Nanobody design against a PTS EIIA type-2 domain

The site on this PTS EIIA type-2 domain-containing protein from Lactobacillaceae posed a problem of mixed chemistry. Nonpolar side chains on its helices, strands and loops lay among arginines, acidic residues and exposed backbone, so a binder had to cover greasy surface without leaving buried polar groups short of partners.

Target sequence: MHSFALSFNYHQLKEFMQMAIINENLIRLDADLATQEAVFQELSKMAYLNNRVTNQQVIVTGLKMREAETTTGFGNGIAIPHTKNKAVKKPTVIVLRNKQLINWHSLDGKPVNTIISLLVPVDRGDTHLRMLAKLSRQMMHHEFTDTLKFDDQQQILTTISAVLQEGQK

Starting nanobody (VHH) sequence: QVKLQESGGGLVQPGGSLRLSCASSVPIVMIYEMGWYRQAPGKQRELVAGIYLSIIIDYADSVKGRFTISRDDAKNTVFLQMNSLTTEDTAVYYCNAILFRGSPGREYWGQGTQVTVSS

Modelled complex:
């Protein structure tokens, strides 16, 4: 841990964070948003400010269009809003934990306060698809979903990064 | 209960093609993850192809370029187009689905369809 962090200069670390599917700037654990729409706006803003997407409103629209097909409420207080979208420059994972519960119309009838969002570019012949598929599969496991719901930013980042790296091998 | 029904298996010559179908008793948009697995005699079940969140597709390295997974939401059906088949593709092929439901997720399997690649 220490040797990896110590070997990076500021510019290399900044470029690494911009290239990574998730980084600490894509994790927000203290949000207090009142509605699903507000969550979509915040997810899109986080992605935009981190150079992951070209247009906030196009991403909000994409998330809303996907949600309109059927709920992205995974269950047990977790939602996984996602969109495959031309405005996505780089594959992106965002984790957001909200102080209040939001109605997501989940099929288990429970409201949501924990969000893991996937933004996927269109027509990228990229190697990241297996990484994202592995991450998606982790939602079946209590240890992973408990990390999203209860653990701190560093644990969330470490856990998700390890899953994504296994999918890259 | 969710019901998955595979069809389209059979006997085919090396170099040939088959198209497997998996009909779902629930709308495909309710499915978090859907995929094809296979199990050859004496081997462990392995992933062949998967569709995740309807937007991510992944293939096992051994089938990339030869197999194509696709879906038809109107028919509630997922397909596996298998081209350039070899004897190593001989297996029982299973359809698998996970619904949008909490942890632990509800995972469903079809009964399987036999694919035999032989001269």
């Amino acid at each position: 841990m220490h040797s990896f962090a110590l070997s990076f200069n500021y510019h290399q670390l900044k470029e690494f964070m911009q290239m990574a599917i998730i980084n600490e700037n894509l994790i927000r654990l203290d949000a207090d948003l009142a509605t699903q729409e507000a969550v979509f706006q915040e997810l899109s803003k986080m992605a935009y400010l981190n150079n992951r997407v070209t247009n906030q409103q196009v991403i909000v629209t994409g998330l809303k269009m996907r949600e309109a097909e059927t709920t992205t409420g995974f269950g047990n207080g977790i939602a996984i809003p996602h969109t495959k979208n031309k405005a996505v420059k780089k594959p992106t994972v965002i984790v957001l934990r909200n102080k209040q519960l939001i109605n997501w119309h989940s099929l288990d009838g429970k409201p949501v306060n924990t969000i893991i969002s996937l933004l996927v570019p269109v027509d990228r012949g990229d190697t990241h698809l297996r990484m994202l598929a592995k991450l998606s599969r982790q939602m079946m496991h209590h240890e992973f979903t408990d990390t999203l719901k209860f653990d701190d930013q560093q644990q969330i980042l470490t856990t998700i990064s390890a899953v994504l790296q296994e999918g890259q091998k | 209960q969710v019901k998955l029904q595979e069809s389209g298996g059979g006997l085919v010559q090396p170099g040939g093609s088959l198209r497997l179908s998996c009909a779902s008793s629930v709308p495909i948009v309710m499915i978090y993850e859907m995929g094809w697995y296979r199990q050859a005699p004496g081997k462990q079940r392995e992933l062949v192809a998967g569709i995740y969140l309807s937007i991510i597709i992944d293939y096992a390295d051994s089938v990339k370029g030869r197999f194509t997974i696709s879906r038809d939401d109107a028919k509630n059906t997922v397909f596996l187009q298998m081209n350039s088949l070899t004897t190593e593709d001989t297996a029982v092929y299973y359809c698998n689905a996970i619904l949008f439901r909490g942890s632990p997720g509800r995972e469903y399997w079809g009964q399987g369809t036999q694919v035999t690649v032989s001269s």

All structures and effects on binding described here were computed, not measured. Residues are numbered sequentially along each chain rather than by an antibody scheme.

In the starting binder, Tyr32 of CDR1 lay against the target's Phe74, Ile80, Ser136 and Met139. CDR2 spanned the strand bearing target His82 and the helix bearing target Arg130, while CDR3 reached target Thr72, Phe74 and Met140. This binder was the initial running best, and each design was made from the running best and compared with it.

The first design, Y52D+I56L+G102R, was expected to reduce affinity greatly. Beforehand, binder Tyr52 had rested on target Ala133, binder Ile56 had covered target Val120, Leu129, Leu132 and Ala133, and binder Gly102 had shared a backbone hydrogen bond with target Phe74. The variant could not be placed reliably on the target, so no new contacts could explain the result.

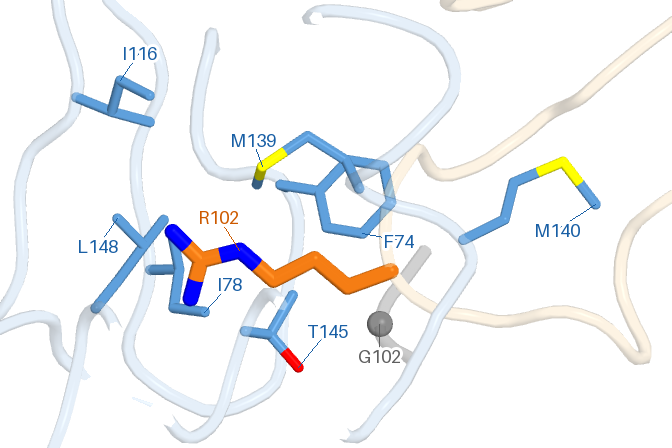
G102R laid onto the earlier pose, with the old residue gray, the new one orange and target residues, including Phe74, Met139 and Met140, blue. Dashes in these pictures mark polar contacts in a single prediction; the text counts only contacts that most of the models share.

Y32L+L53I was expected to reduce affinity. Binder Leu32 kept only target Phe74 of the tyrosine's partners and, having no hydroxyl, lost the hydrogen bonds to target Ser136. In CDR2, Ile53 still held target His82 but exchanged Ile80 for Leu118. Losing the tyrosine seemed the likelier cause, though neither change was tested alone.

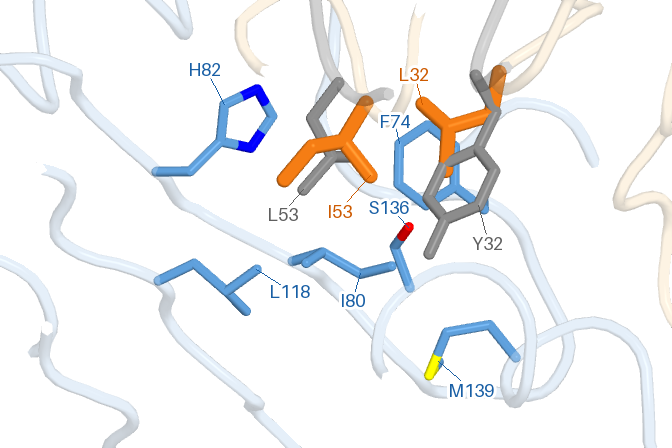
Y32L+L53I with target Phe74, Ile80, His82, Leu118, Ser136 and Met139.

In CDR3, I98V+R101G was expected to enhance affinity, and it became the running best. Binder Val98 preserved the contact with target Met140. Where binder Arg101 had only grazed target Phe74, Gly101 formed a backbone-to-backbone hydrogen bond with it, perhaps because glycine allows conformations that other residues resist. The pair prevailed even though binder Glu107 lost its salt bridge to target Arg137.

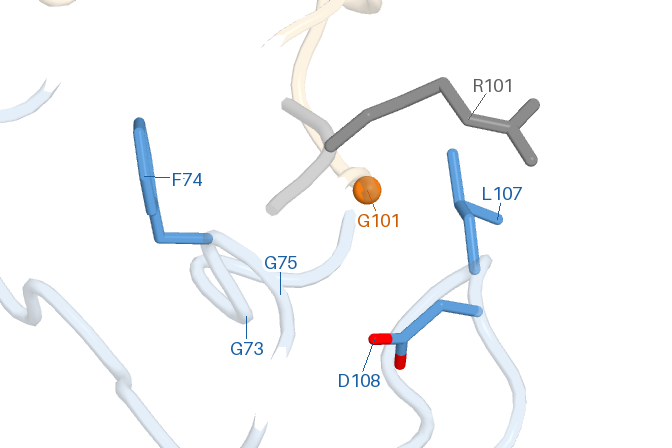
R101G with target Gly73, Phe74, Gly75, Leu107 and Asp108.

F100D+G101S+G102F was expected to reduce affinity sharply. Binder Phe100 had rested on target Thr72, whereas Asp100 merely brushed target Phe74. Binder Ser101 traded the backbone hydrogen bond for contact with target Met139, and binder Phe102 settled against target Phe74 and Gly75. The added packing apparently could not make up for the lost ring and backbone pairing.

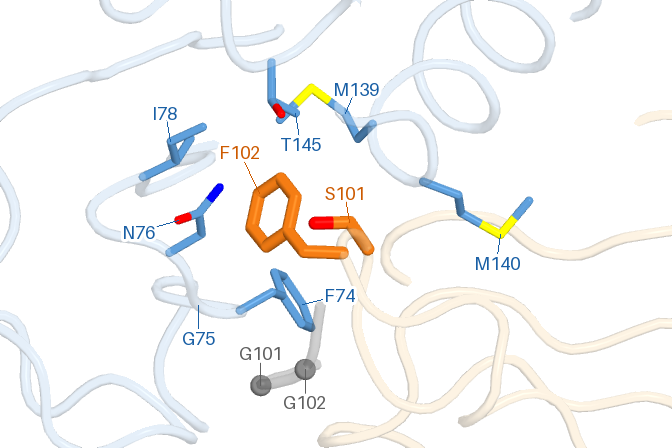
G101S+G102F near target Phe74, Gly75 and Met139, with the old binder laid onto the new pose.

The CDR2 pair Y52E+D58E was expected to reduce affinity. Both glutamates formed salt bridges with target Arg137, but the binder gave up Tyr52's packing on that arginine and Asp58's salt bridge to target Arg130. Crowding acids around one arginine may have repaid too little of the cost of stripping water from them.

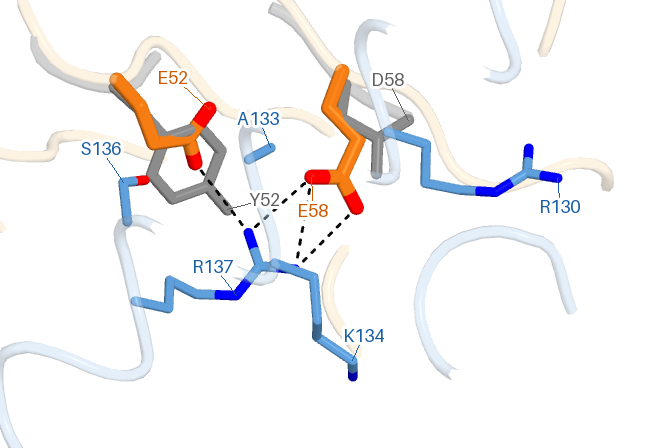
Y52E+D58E with target Arg130, Ala133, Ser136 and Arg137.

On its own, L53G was expected to reduce affinity greatly. Binder Leu53 had nestled against target Ile80, His82 and Leu118. Glycine kept the backbone hydrogen bond to His82 but none of the packing, which pointed to nonpolar coverage of these strands as the main contribution of this position.

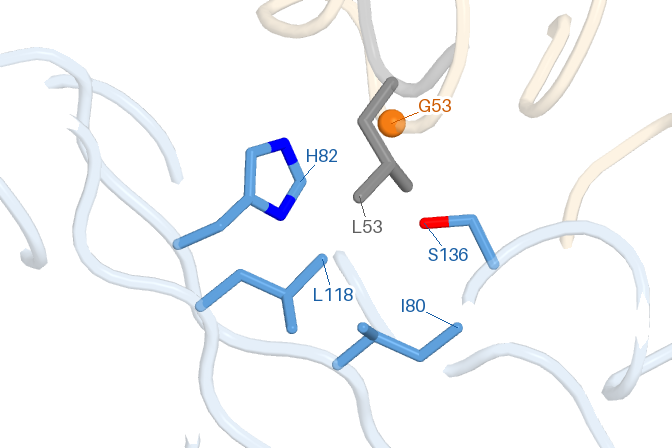
L53G with target Ile80, His82, Leu118 and Ser136.

A large reduction in affinity was expected from I55V+I56N+F100Y. The shorter binder Val55 kept target Lys84 but no longer reached His82, Thr83 or Val120, and the polar binder Asn56 let go of target Val120 and Leu129. Binder Tyr100 stayed on target Thr72 and added a hydrogen bond to Arg66. The thinner CDR2 packing plausibly dominated, leaving the tyrosine's own effect unknown.

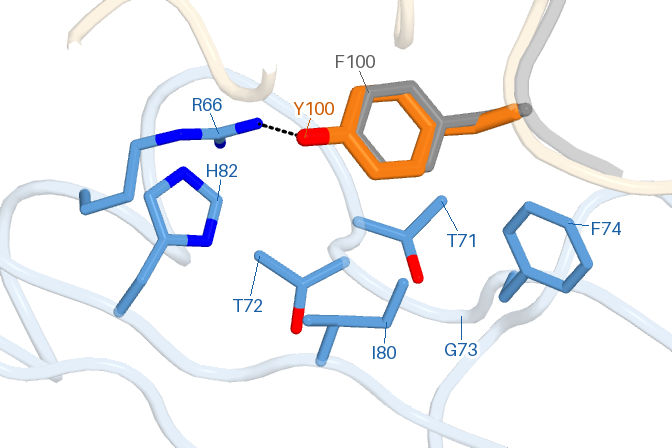
F100Y with target Arg66, Thr72, Phe74 and their neighbours.

L53H+I56S was expected to reduce affinity markedly. Binder His53 stayed against target His82 and hydrogen-bonded to Ser136, but abandoned Ile80 and Leu118. Binder Ser56 fell short of target Val120, and the backbone bond from binder Tyr59 to target Arg130 disappeared. Polar side chains seemed poor substitutes on this largely hydrocarbon surface.

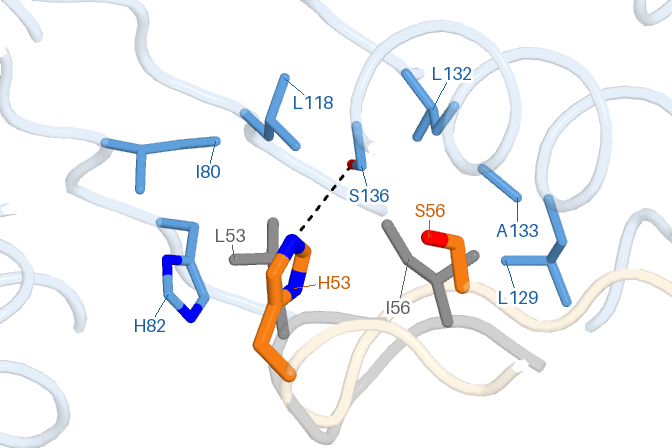
L53H+I56S with target Ile80, His82, Leu118, Leu129, Leu132 and Ser136.

The CDR1 change M30G was expected to enhance affinity and was carried forward. Binder Met30 had made only glancing contact with target Leu107. The backbone of Gly30 hydrogen-bonded to target Arg66, and binder Tyr32 regained a hydrogen bond to target Ser136. Removing a long, little-used side chain may have let the loop settle more comfortably.

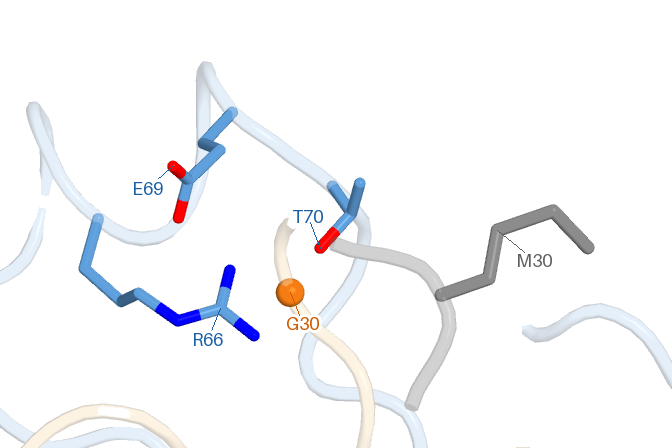
M30G near target Arg66, Glu69 and Thr70, with the old binder laid onto the new pose.

For Y52W+N96D+G105P, the expectation was enhanced affinity, and all three changes entered the running best. Binder Trp52 kept the tyrosine's contacts with target Ala133 and Ser136 and extended to Arg137, whose flat guanidinium group suits a broad ring. Binder Pro105 met target Phe74 and Met140, where glycine had made no lasting contact. Binder Asp96 lost the asparagine's faint touch on target Arg137. The added packing probably outweighed hydrogen bonds lost at binder Gly30, Tyr32 and Leu53, but no single change could be credited.

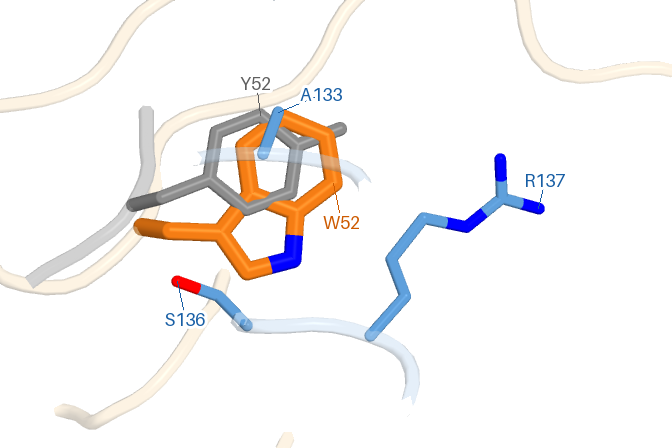
Y52W with target Ala133, Ser136 and Arg137.

V98T+G101R+S103G was expected to reduce affinity. Binder Thr98 still touched target Met140, but binder Arg101 forfeited the backbone bond to target Phe74. Binder Gly103 lost the serine's contact with target Asp108 and its hydrogen bond to Lys110. Binder Phe100 and Pro105 also shed contacts, suggesting a wider loosening of CDR3.

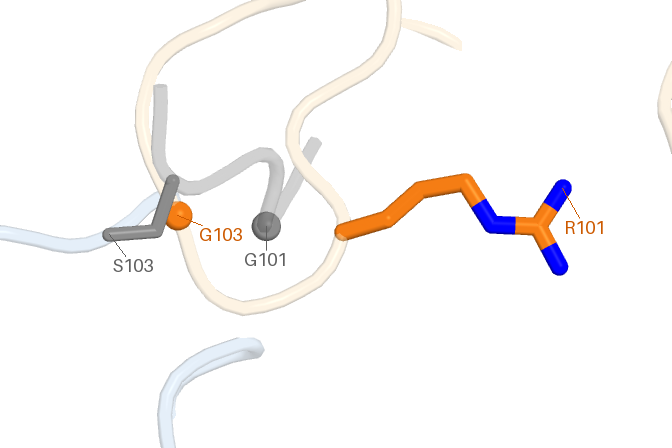
G101R+S103G, with the old binder laid onto the new pose and no target residue near enough to draw.

E107D was expected to leave affinity about the same and was not kept. Binder Glu107 had skimmed target Met140, whereas Asp107 formed a salt bridge with target Arg137, as did binder Glu33. Meanwhile binder Trp52 lost its contact with that arginine, so one kind of interaction may simply have replaced another.

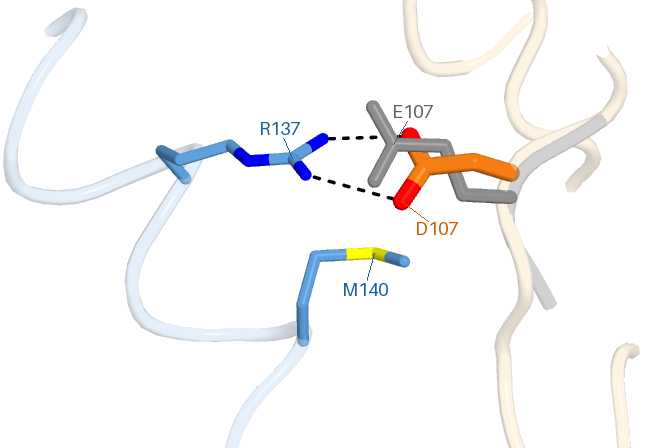
E107D with target Arg137 and Met140.

Together, W52Y+G101E was expected to reduce affinity steeply. Binder Tyr52 held target Ala133 and Arg137 but not Ser136. Binder Glu101 lost the backbone bond to target Phe74 and found no stable partner, while binder Phe100, Ser103 and Pro105 each gave up packing. The resemblance to the design carrying G101R cast suspicion on position 101 without isolating it.

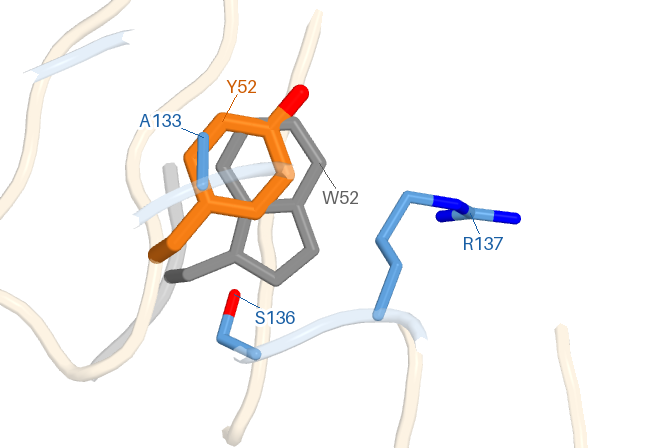
W52Y with target Ala133, Ser136 and Arg137.

Reduced affinity was expected from F100I alone. The ring of binder Phe100 had by now spanned target Thr72, Phe74 and Ile80, of which isoleucine reached only Phe74. Binder Tyr32 also slipped off target Ile80 and Met139. Hydrophobicity alone thus seemed insufficient, and the ring may have helped to seat the tyrosine.

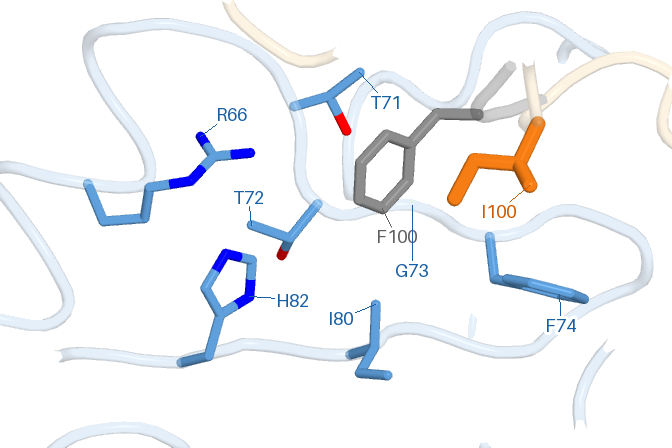
F100I with target Thr72, Phe74, Ile80 and their neighbours.

With Y59H, affinity was expected to remain essentially unchanged, and the running best stood. Binder His59 made the same backbone hydrogen bond to target Arg130 as the tyrosine had, although binder Asp58 came away from target Ala133. A contact made through the main chain would explain the tolerance.

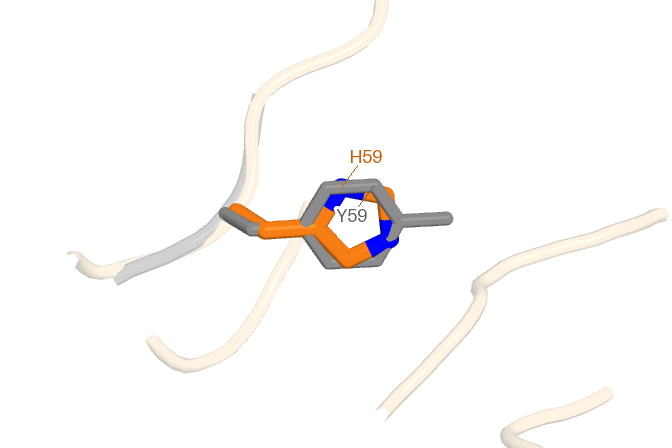
Y59H, with no target residue near enough to draw.

I55L+F100L was expected to reduce affinity. Binder Leu55 matched the isoleucine's contacts with target His82, Lys84 and Val120, but binder Leu100 kept only target Phe74, losing Thr72 and Ile80. Binder Tyr32 and Ile56 lost some packing, and Gly101 its backbone bond. The parallel with F100I made the missing ring the likelier cause.

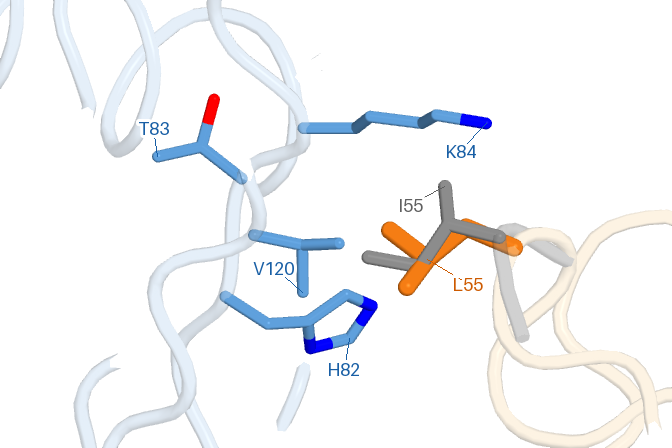
I55L with target His82, Thr83, Lys84 and Val120.

W52Y+I57T+G101K was expected to reduce affinity greatly. Binder Tyr52 touched the same target residues as the tryptophan, and binder Thr57, like the isoleucine, scarcely met target Leu129. Binder Lys101 lost the backbone bond to target Phe74, and packing again fell away at binder Phe100, Ser103 and Pro105. Because either charge at position 101 accompanied this pattern, the absence of glycine was a more plausible cause than electrostatics.

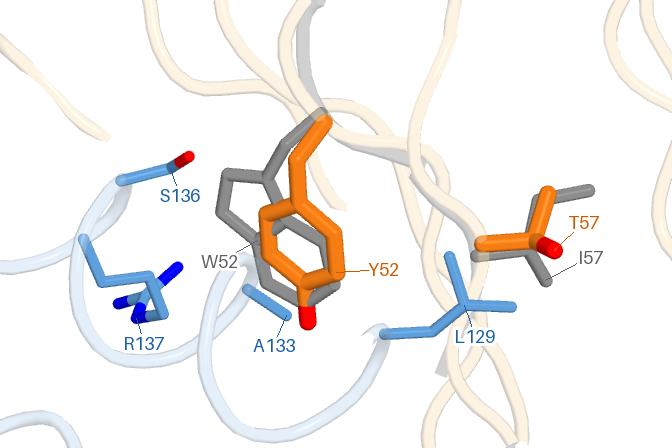
W52Y+I57T with target Leu129, Ala133, Ser136 and Arg137.

The best design overall carried M30G+Y52W+N96D+I98V+R101G+G105P. Together these changes were expected to enhance affinity greatly over the start, and the interface was predicted with confidence.

Final sequence: QVKLQESGGGLVQPGGSLRLSCASSVPIVGIYEMGWYRQAPGKQRELVAGIWLSIIIDYADSVKGRFTISRDDAKNTVFLQMNSLTTEDTAVYYCDAVLFGGSPPREYWGQGTQVTVSS

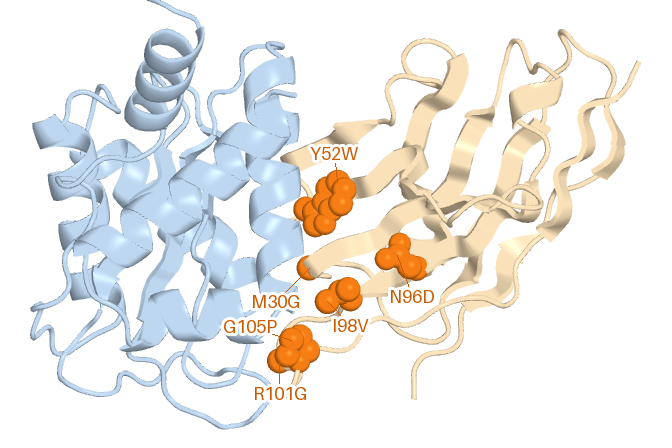
The final complex, with the target pale blue, the binder pale orange and side chains that differ from the start as orange spheres.

The predictions favored aromatic residues at binder positions 32, 52 and 100: Tyr32 against target Phe74, Ile80, Ser136 and Met139, Trp52 along target Ala133, Ser136 and Arg137, and Phe100 across target Thr72, Phe74 and Ile80. They also favored bulky aliphatic residues in CDR2, where Leu53, Ile55 and Ile56 covered the target from Ile80 and His82 to Leu129 and Leu132. Glycine was preferred at binder position 30 and, on evidence from combined changes only, at 101, where the backbone paired with target Phe74. The binder's compact Val98 and Pro105 covered target Met140, while its Asp58 and Asp61 paired with target Arg130 and its Lys64 with target Asp126.

The predictions went against designs that shrank the aliphatic CDR2 residues or made them polar, removed the aromatic rings, or put a side chain at binder position 101. Extra salt bridges to target Arg137 brought no predicted gain when they came at the expense of packing.